The target is a DUF2087 domain-containing protein from Cohnella.

Target sequence: MNKFEERFPVTDRERSDLIQRFFPKGPDGPLSHIPKKEKRKLVVLRHLADTFEPGKRYTEKEVNEALKARFEDHATLRRNLIDYRFMDREPNGSHYWLRTTDAAERGEPERG

Starting nanobody, numbered sequentially along the chain: QVQLQESGGGLVQPGGSLRLSCAASGSISGINTLGWYRQDPGKGRELVALITKREYAWYAGSVKGRFTISRDNAKNTVYLEMSSLKPEDTAVYYCNAKRIRVGAPDLTFWGQGTQVTVSS

Predicted complex (target, then binder):
């Protein structure tokens, strides 16, 4: 759970209800729209981020293709994944990867 | 790769209860969703309930409030607790697993199916 998610704790029931609402054809299908409220947006973004593998690096094209399968405005989803610290990228945008949780941000002790 | 084995189907009266189980084995690392579809004769498969790897549950509207999906990660087993069963719940129930990975083909795995019959 990242620092944004820690501010908006979610029960299992709330999580299920949000997935029902925003993925009306199932949790592996299309997103209906990007939530405006931060709590809801974080649940949706975490769910989308789970399709990326920890430790793998992706090109922007690979990220875009995956996100286009879920929602037409894939660029907003991609930016939100970065801004809310679910994913990270090279400054030049060449590669993207899944961010670790706060406790495992570096995948190991602080000095790495 | 992934093998899915259902159990728990059978004949039950309206208003009754059943518990379906699905044991997963093989290359189960990276499965995104586990759950249940059902199929009436002459129709396509209908999504009933899925549980994600973070344990988010999703239910079809027709079963919400009557069915509960859960998983036991130690046993790699997903369960469907069905209560207040109706004749329209009669179907073959299939366990389903999906692996959805960016940069790789999606993979879908099915069990053999188990018959649930709700009849007087």
């Amino acid at each position: 759970m990242n620092k944004f998610e820690e501010r908006f704790p979610v029960t299992d029931r709330e999580r299920s209800d949000l997935i029902q609402r925003f993925f009306p054809k199932g949790p592996d299908g299309p997103l209906s729209h990007i939530p405006k409220k931060e709590k809801r947006k974080l649940v949706v973004l975490r769910h989308l981020a789970d399709t990326f593998e920890p430790g793998k690096r992706y090109t922007e094209k690979e990220v875009n293709e995956a996100l286009k399968a879920r929602f037409e405005d894939h660029a907003t989803l991609r930016r939100n994944l970065i801004d809310y610290r679910f994913m990270d990228r090279e400054p030049n945008g060449s590669h993207y990867w899944l961010r670790t949780t706060d406790a495992a941000e570096r995948g190991e002790p602080e000095r790495g | 790769q992934v093998q899915l084995q259902e159990s728990g189907g059978g004949l039950v009266q309206p208003g009754g209860s059943l518990r379906l189980s699905c044991a997963a084995s093989g290359s189960i690392s990276g499965i995104n969703t586990l759950g249940w579809y059902r199929q009436d004769p002459g129709k396509g498969r209908e999504l009933v309930a899925l549980i994600t790897k973070r344990e988010y549950a999703w239910y079809a509207g027709s079963v919400k409030g009557r069915f509960t999906i859960s998983r036991d990660n130690a046993k790699n087993t997903v369960y469907l607790e069905m209560s207040s069963l109706k004749p329209e719940d009669t179907a073959v129930y299939y366990c389903n697993a999906k692996r959805i990975r960016v940069g790789a083909p999606d993979l879908t795995f099915w069990g053999q199916g188990t018959q649930v019959t709700v009849s007087s």

Both the structures and the effects of mutations are inferred from computer predictions, not measured.

## Step 1: Positions 58 and 102

We begin with Trp58Arg in the binder's CDR2 and Val102Leu in its CDR3, which together are predicted to destabilize the complex greatly. Originally, Trp58 lies against target Gln20 and the loop from Pro24 to Pro27, and hydrogen-bonds to the Phe23 backbone. Val102 nestles among target Thr51, Phe52, Tyr58, Glu62 and Ala66. The mutant cannot be placed reliably, and we cannot divide the blame. The starting sequence remains our template, the best design so far.

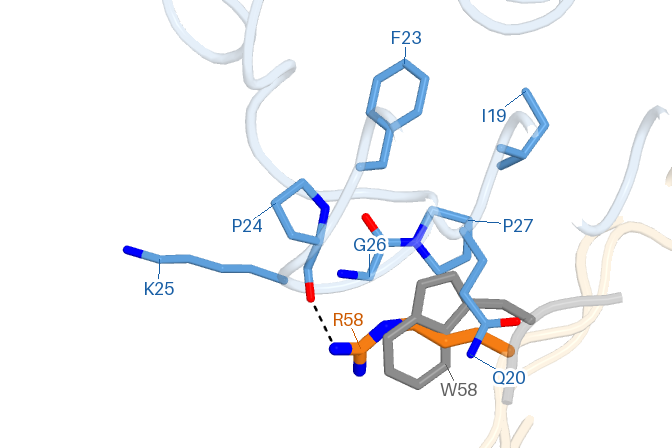
Trp58Arg beside target Gln20 and Phe23 to Pro27, with the old side chain gray, the new one orange and target residues blue. Throughout, dashed lines are the polar contacts of just the one model drawn; the text follows the consensus of the predictions, so the two can differ.

## Step 2: Positions 55 and 98

Next come Glu55Gly in CDR2 and Lys98Gly in CDR3, and the prediction is a less stable complex. Position 55 has no lasting contact with the target in either form, whereas Lys98 has a salt bridge to target Asp28 that glycine cannot make. That loss is the likelier cause, though the pair does not isolate it.

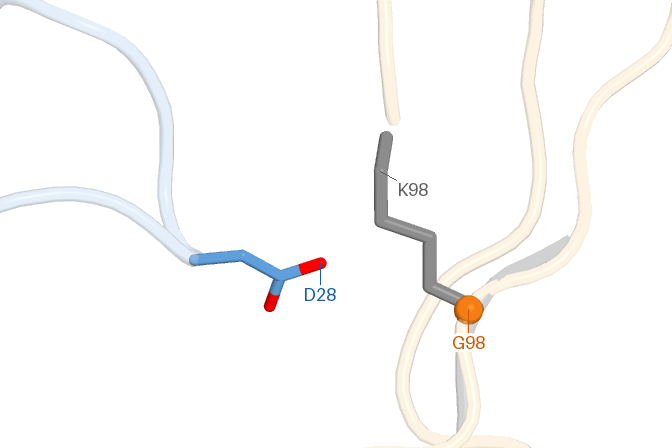
Lys98Gly beside target Asp28.

## Step 3: Position 102

Val102Phe, on its own, is predicted to destabilize the complex severely. The ring still meets target Phe52, Tyr58 and Ala66, but gives up valine's contact with Glu62 and its backbone hydrogen bond to Thr51. Binder Ile100 and Arg101 also lose contacts, and a new hydrogen bond from binder Lys64 to target Gln20 does not compensate. Phenylalanine is probably too large to seat here.

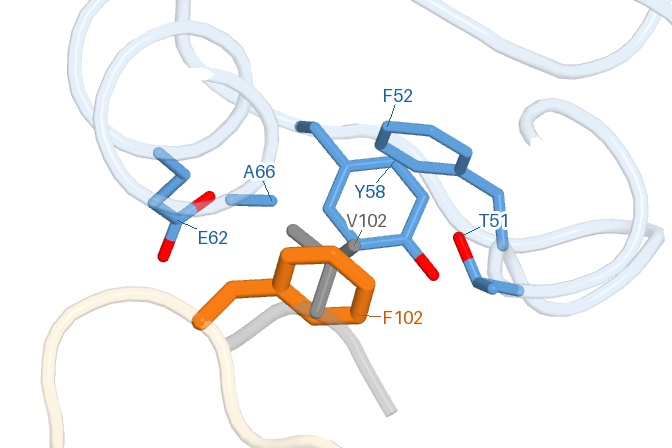
Val102Phe among target Thr51, Phe52, Tyr58, Glu62 and Ala66.

## Step 4: Position 54

With Arg54Ala in CDR2, predicted stability falls sharply. Arginine forms a salt bridge with target Asp50 and lies against target Arg46, while alanine only grazes Asp50. Binder Val102 also stops packing against target Thr51. The salt bridge and long side chain seem to be worth more than any repulsion between the arginines.

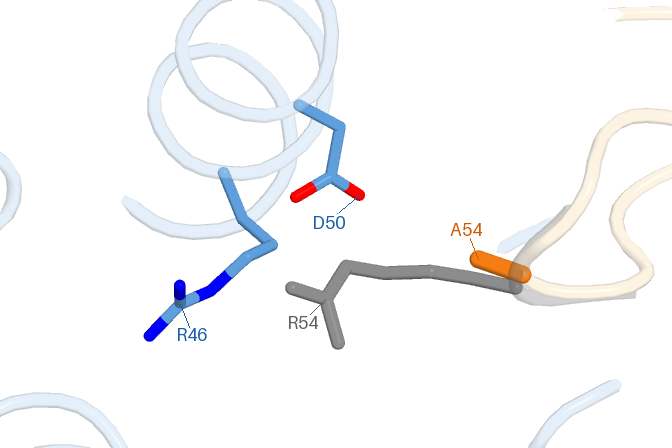
Arg54Ala with target Arg46 and Asp50.

## Step 5: Position 101

In CDR3, Arg101Tyr is predicted to destabilize the complex. Arginine rests on target Glu53; tyrosine also reaches Thr51 and Phe52, and the neighbouring binder backbone gains hydrogen bonds. However, binder Thr52 leaves target Pro27, Ile100 leaves target Asp28, and Lys53 loses its hydrogen bond to the backbone of target Asp50. Local gains apparently come at the expense of the wider fit.

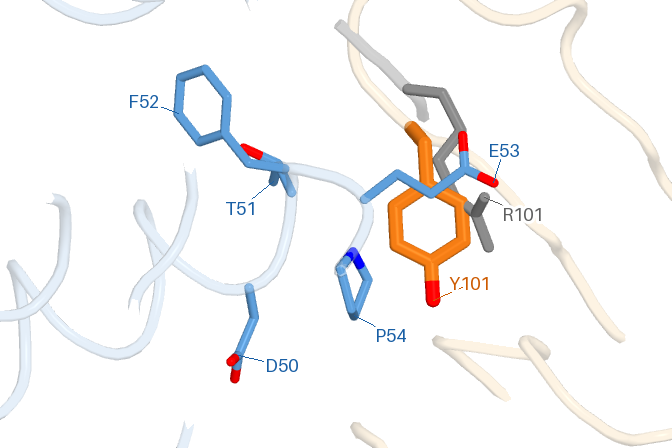
Arg101Tyr near target Thr51, Phe52 and Glu53.

## Step 6: Position 56

Tyr56Trp in CDR2 leaves predicted stability essentially unchanged. Both rings lie against Arg15 and Ile19 on a target helix, and tryptophan extends to target His47 as well. There appears to be room for a larger ring but no reward for it, so we keep tyrosine.

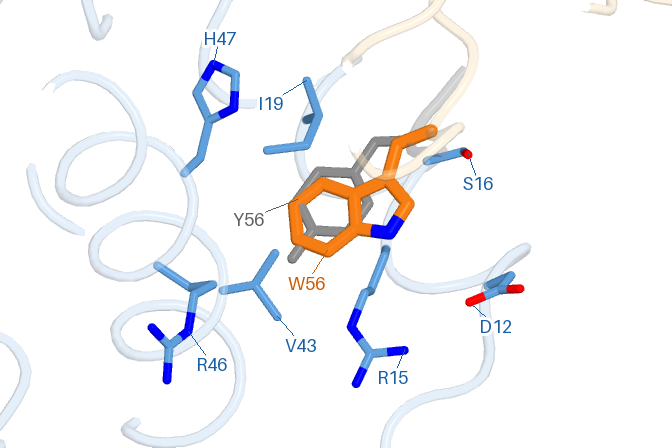
Tyr56Trp beside target Arg15, Ile19 and His47.

## Step 7: Position 50

Also in CDR2, Leu50Tyr brings a large predicted destabilization. Either side chain contacts target Pro27, but with tyrosine, binder Thr52 comes off that proline and Lys53 comes off target Asp50. New contacts appear at binder Leu47 and Tyr56, suggesting that the bulkier ring pushes the binder into a different, poorer seating.

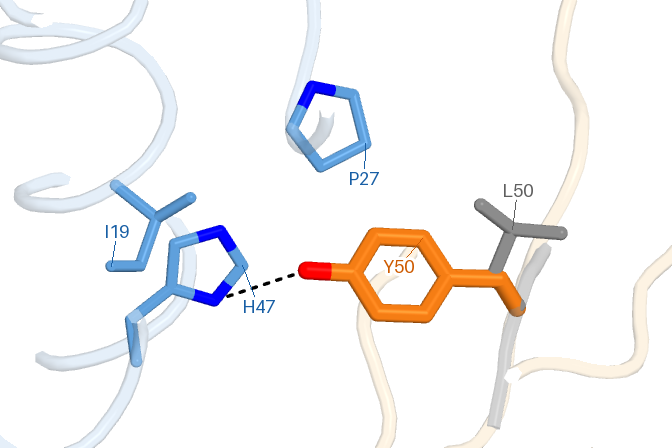
Leu50Tyr with target Ile19, Pro27 and His47, the old binder superimposed on the new pose.

## Step 8: Position 32

Moving to CDR1, Asn32Thr is predicted to destabilize the complex. Asparagine only brushes target Asp50 and Thr51, and threonine makes no persistent contact. Yet binder Lys53 loses its hold on target Asp50, and Val102 parts from target Glu62. Asn32 may matter indirectly, by supporting the neighbouring loops.

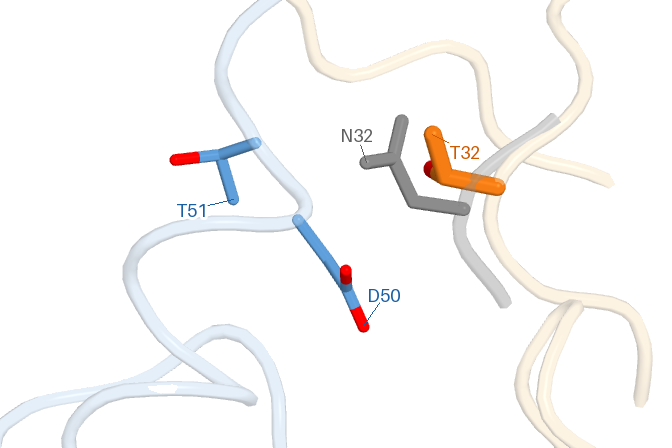
Asn32Thr near target Asp50 and Thr51.

## Step 9: Position 58

Under Trp58Leu, the modelled complex is far less stable. Leucine touches target Ser16, Gln20 and Pro27, but no longer covers Pro24, Lys25 and Gly26, and its side chain cannot hydrogen-bond to the Phe23 backbone. Binder Thr52, Lys53 and Val102 lose contacts too. Being hydrophobic seems insufficient: this loop suits tryptophan's broad face and ring NH.

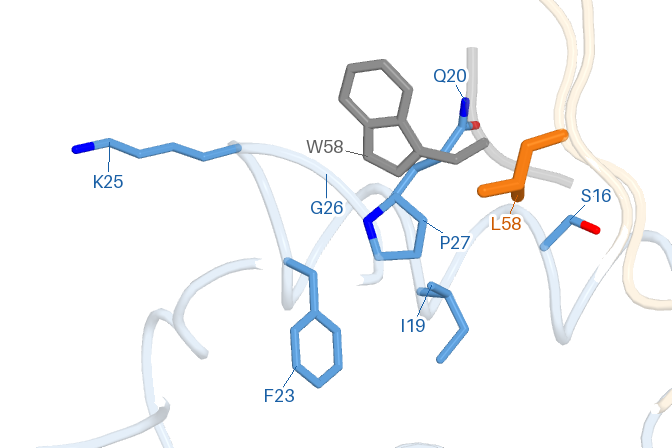
Trp58Leu with target Ser16, Gln20, Phe23 and Pro27.

## Step 10: Position 57

Ala57Pro in CDR2 is predicted to stabilize the complex. The backbone hydrogen bond to target Ser16 survives, and neighbouring Tyr56 gains contact with target Asp12. Proline restricts backbone motion, so it may hold this stretch in a shape that fits the target helix. Pro57 enters the template.

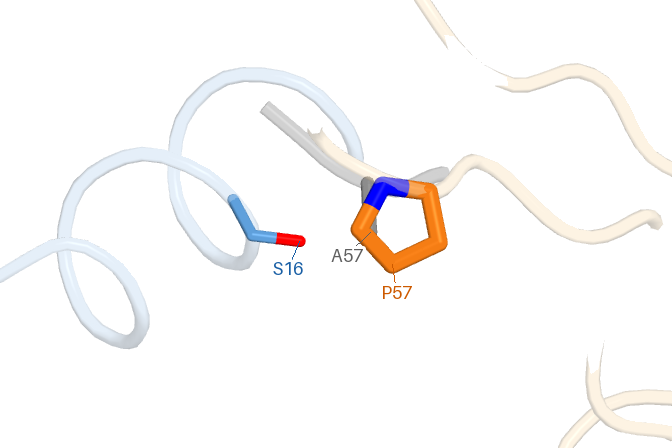
Ala57Pro beside target Ser16.

## Step 11: Position 56

On this template, Tyr56Arg is predicted to destabilize the complex greatly. Tyrosine lies against target Asp12 and Arg15 and hydrogen-bonds to the latter. The arginine variant has no dependable arrangement to inspect. Repulsion from target Arg15 is a plausible explanation, but we have no new contacts to support it.

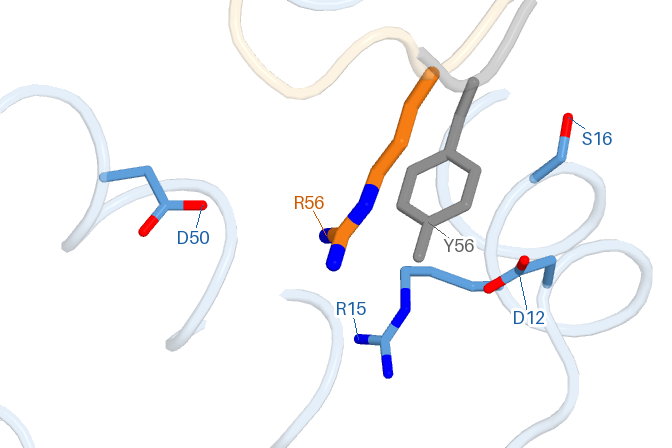
Tyr56Arg near target Asp12, Arg15 and Ser16.

## Step 12: Position 33

Thr33Leu in CDR1 has little effect on predicted stability. Threonine hydrogen-bonds to target Asp28; leucine loses that bond, keeps the packing and adds target Pro27. Elsewhere, binder Val102 gains a backbone hydrogen bond with target Thr51, while binder Thr52 and Lys53 lose contacts. The exchanges seem to cancel, and threonine stays.

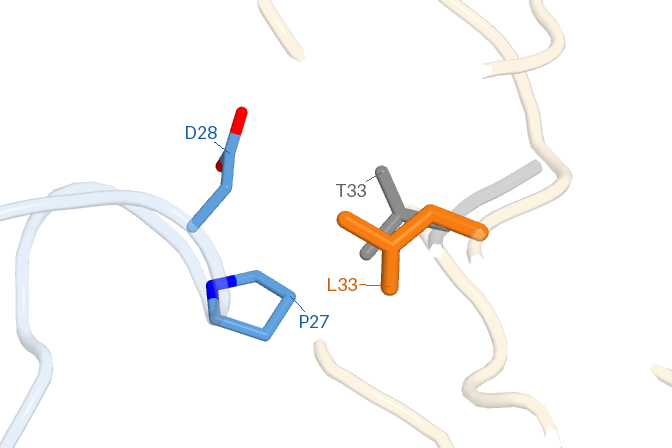
Thr33Leu with target Pro27 and Asp28.

## Step 13: Positions 50 and 103

Combining Leu50Asp with Gly103Asn in CDR3 causes a steep drop in predicted stability. In the template, Leu50 rests on target Pro27 and Gly103 just skims target Glu62; the mutant's placement is too uncertain to read. A charge against proline's nonpolar ring could be costly, as could losing glycine's flexibility, and we cannot separate the two.

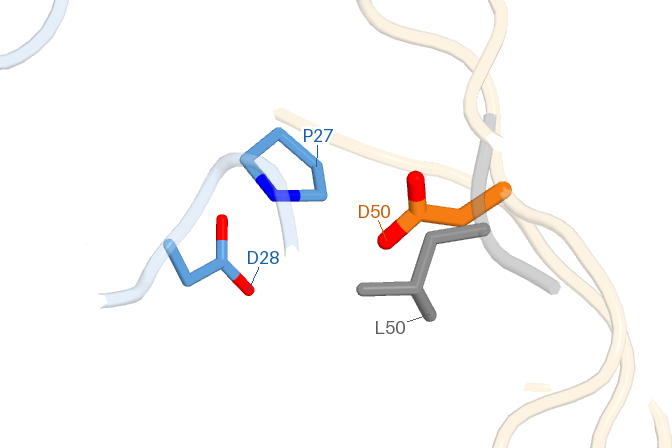
Leu50Asp near target Pro27 and Asp28.

## Step 14: Positions 58 and 59

Together, Trp58Ser and Tyr59Asn are predicted to destabilize the complex severely, and no trustworthy structure emerges. Serine is too small to reproduce tryptophan's coverage of the target loop. Tyr59 hydrogen-bonds to target Gln20 through its backbone, which asparagine could in principle preserve, but either mutation may contribute.

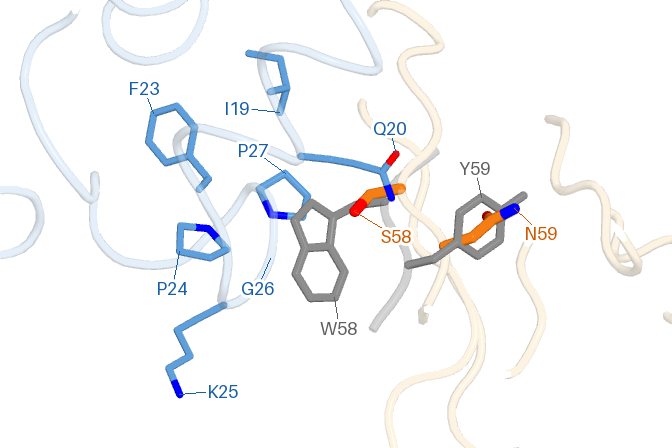
Trp58Ser and Tyr59Asn beside target Gln20 and Phe23 to Pro27.

## Step 15: Position 55

Now Glu55Gly appears alone, and the prediction is a more stable complex. Neither residue engages the target consistently, so contacts do not explain this. Glycine might ease the CDR2 turn, or losing the charge might help. Gly55 joins the template. This also points toward Lys98Gly as the problem in step 2, although the template then lacked Pro57.

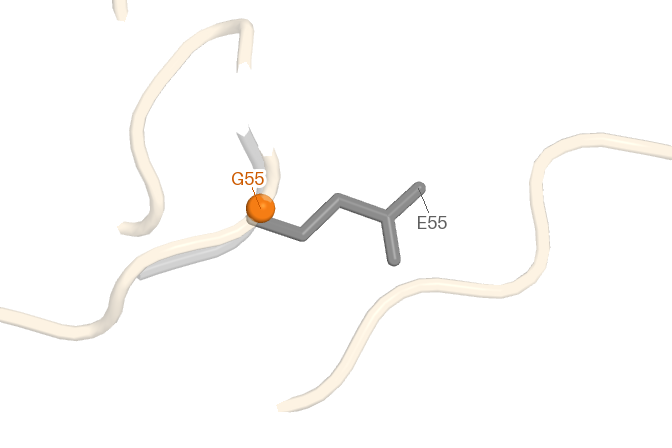
Glu55Gly, with no target residue close enough to draw.

## Step 16: Position 57

Pro57Ile is predicted to destabilize the complex greatly. The backbone hydrogen bond to target Ser16 persists, but binder Tyr56 leaves target Asp12, Trp58 leaves target Ile19, and Lys53 loses its bond to target Asp50. Since alanine, proline and isoleucine can all bond to Ser16, proline's advantage probably lies in how it positions the rest of CDR2.

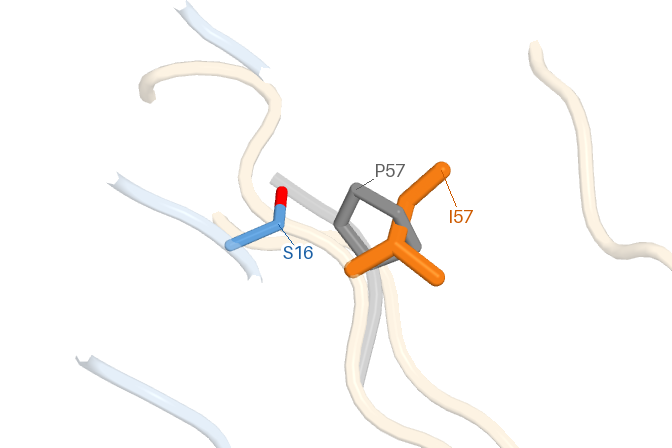
Pro57Ile beside target Ser16.

## Step 17: Positions 56 and 98

Tyr56Glu paired with Lys98His is predicted to stabilize the complex. Tyrosine contacts target Asp12, Arg15 and Ile19, whereas glutamate lies along Arg15 and Ser16 and forms a salt bridge with Arg15. Lys98, in this template, simply rests against target Asp28; histidine adds a hydrogen bond. Binder Arg99 also gains a salt bridge to target Glu53. Better polar pairing is a reasonable explanation, though neither mutation can claim the credit alone. Both are carried forward.

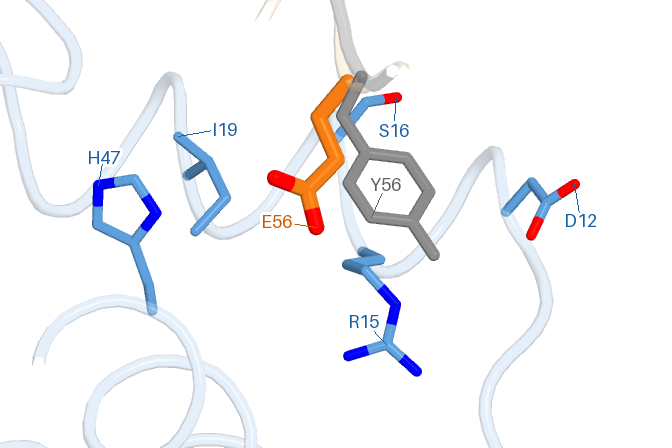
Tyr56Glu with target Asp12, Arg15, Ser16 and Ile19.

## Step 18: Positions 32 and 56

With Asn32Lys and Glu56Tyr, predicted stability drops sharply. Tyrosine trades the salt bridge with target Arg15 for a hydrogen bond and its earlier packing. Lys32 hydrogen-bonds to the backbone of target Asp50, while binder Lys53 loses that same partner, as though one lysine displaces the other. Either change could be responsible, and the template stands.

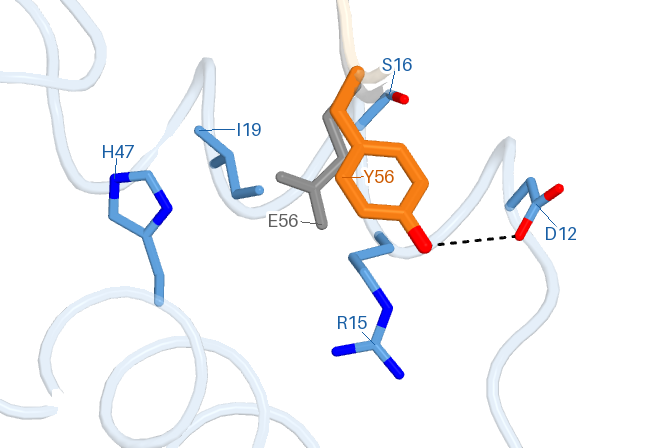
Glu56Tyr near target Asp12, Arg15, Ser16 and Ile19.

## Step 19: Positions 56 and 58

Glu56Leu with Trp58Ser is predicted to destabilize the complex. Leucine touches target Asp12, Arg15 and Ser16 but cannot form a salt bridge, and of tryptophan's partners serine retains only target Gln20. Binder Pro57 regains a backbone hydrogen bond to target Ser16, but Thr33 comes away from target Pro27 and Asp28. Both mutations remove interactions, so they may share the cost.

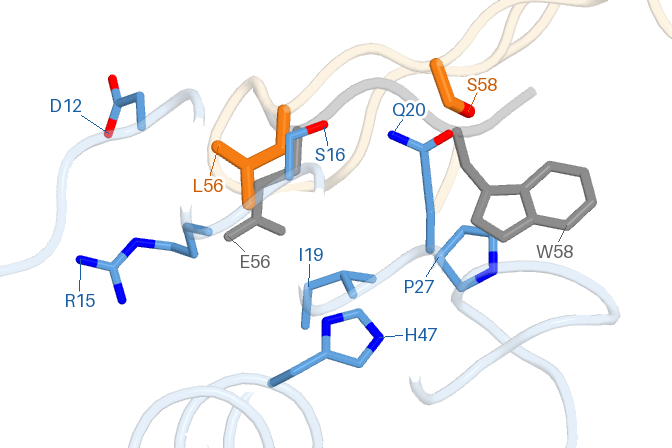
Glu56Leu and Trp58Ser with target Arg15, Ser16, Gln20 and Pro27.

## The design and its target

The best design is the template from step 17, carrying Glu55Gly, Tyr56Glu, Ala57Pro and Lys98His. Its interface is modelled with confidence, and its complex is predicted to be far more stable than the starting one.

Final sequence: QVQLQESGGGLVQPGGSLRLSCAASGSISGINTLGWYRQDPGKGRELVALITKRGEPWYAGSVKGRFTISRDNAKNTVYLEMSSLKPEDTAVYYCNAHRIRVGAPDLTFWGQGTQVTVSS

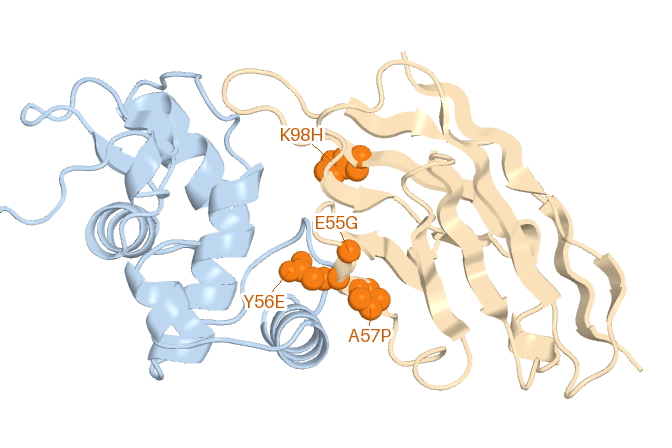
The whole final complex, with the target pale blue, the binder pale orange and side chains that differ from the start as orange spheres.

So what does this target want? The predictions favor a binder anchored by Trp58, spread across the target's Phe23 to Pro27 loop; by Arg54, paired with target Asp50; and by a compact Val102, tucked against target Phe52, Tyr58 and Ala66. Around these, they favor Leu50 and Thr52 on target Pro27, and Lys53 on target Asp50, a contact that many poorer variants lose.

Within CDR2, the preference is for glycine at 55 and proline at 57, probably for reasons of backbone shape. Position 56 accepts tyrosine or tryptophan, but the best predicted combination has glutamate there, facing target Arg15, together with histidine at 98, hydrogen-bonded to target Asp28.

The predictions disfavor aromatic rings at binder positions 50, 101 and 102, smaller replacements for Arg54 or Trp58, arginine at 56, isoleucine at 57 and threonine at 32. Above all, they favor side chains that suit their own patch of the target while leaving the rest of the interface seated.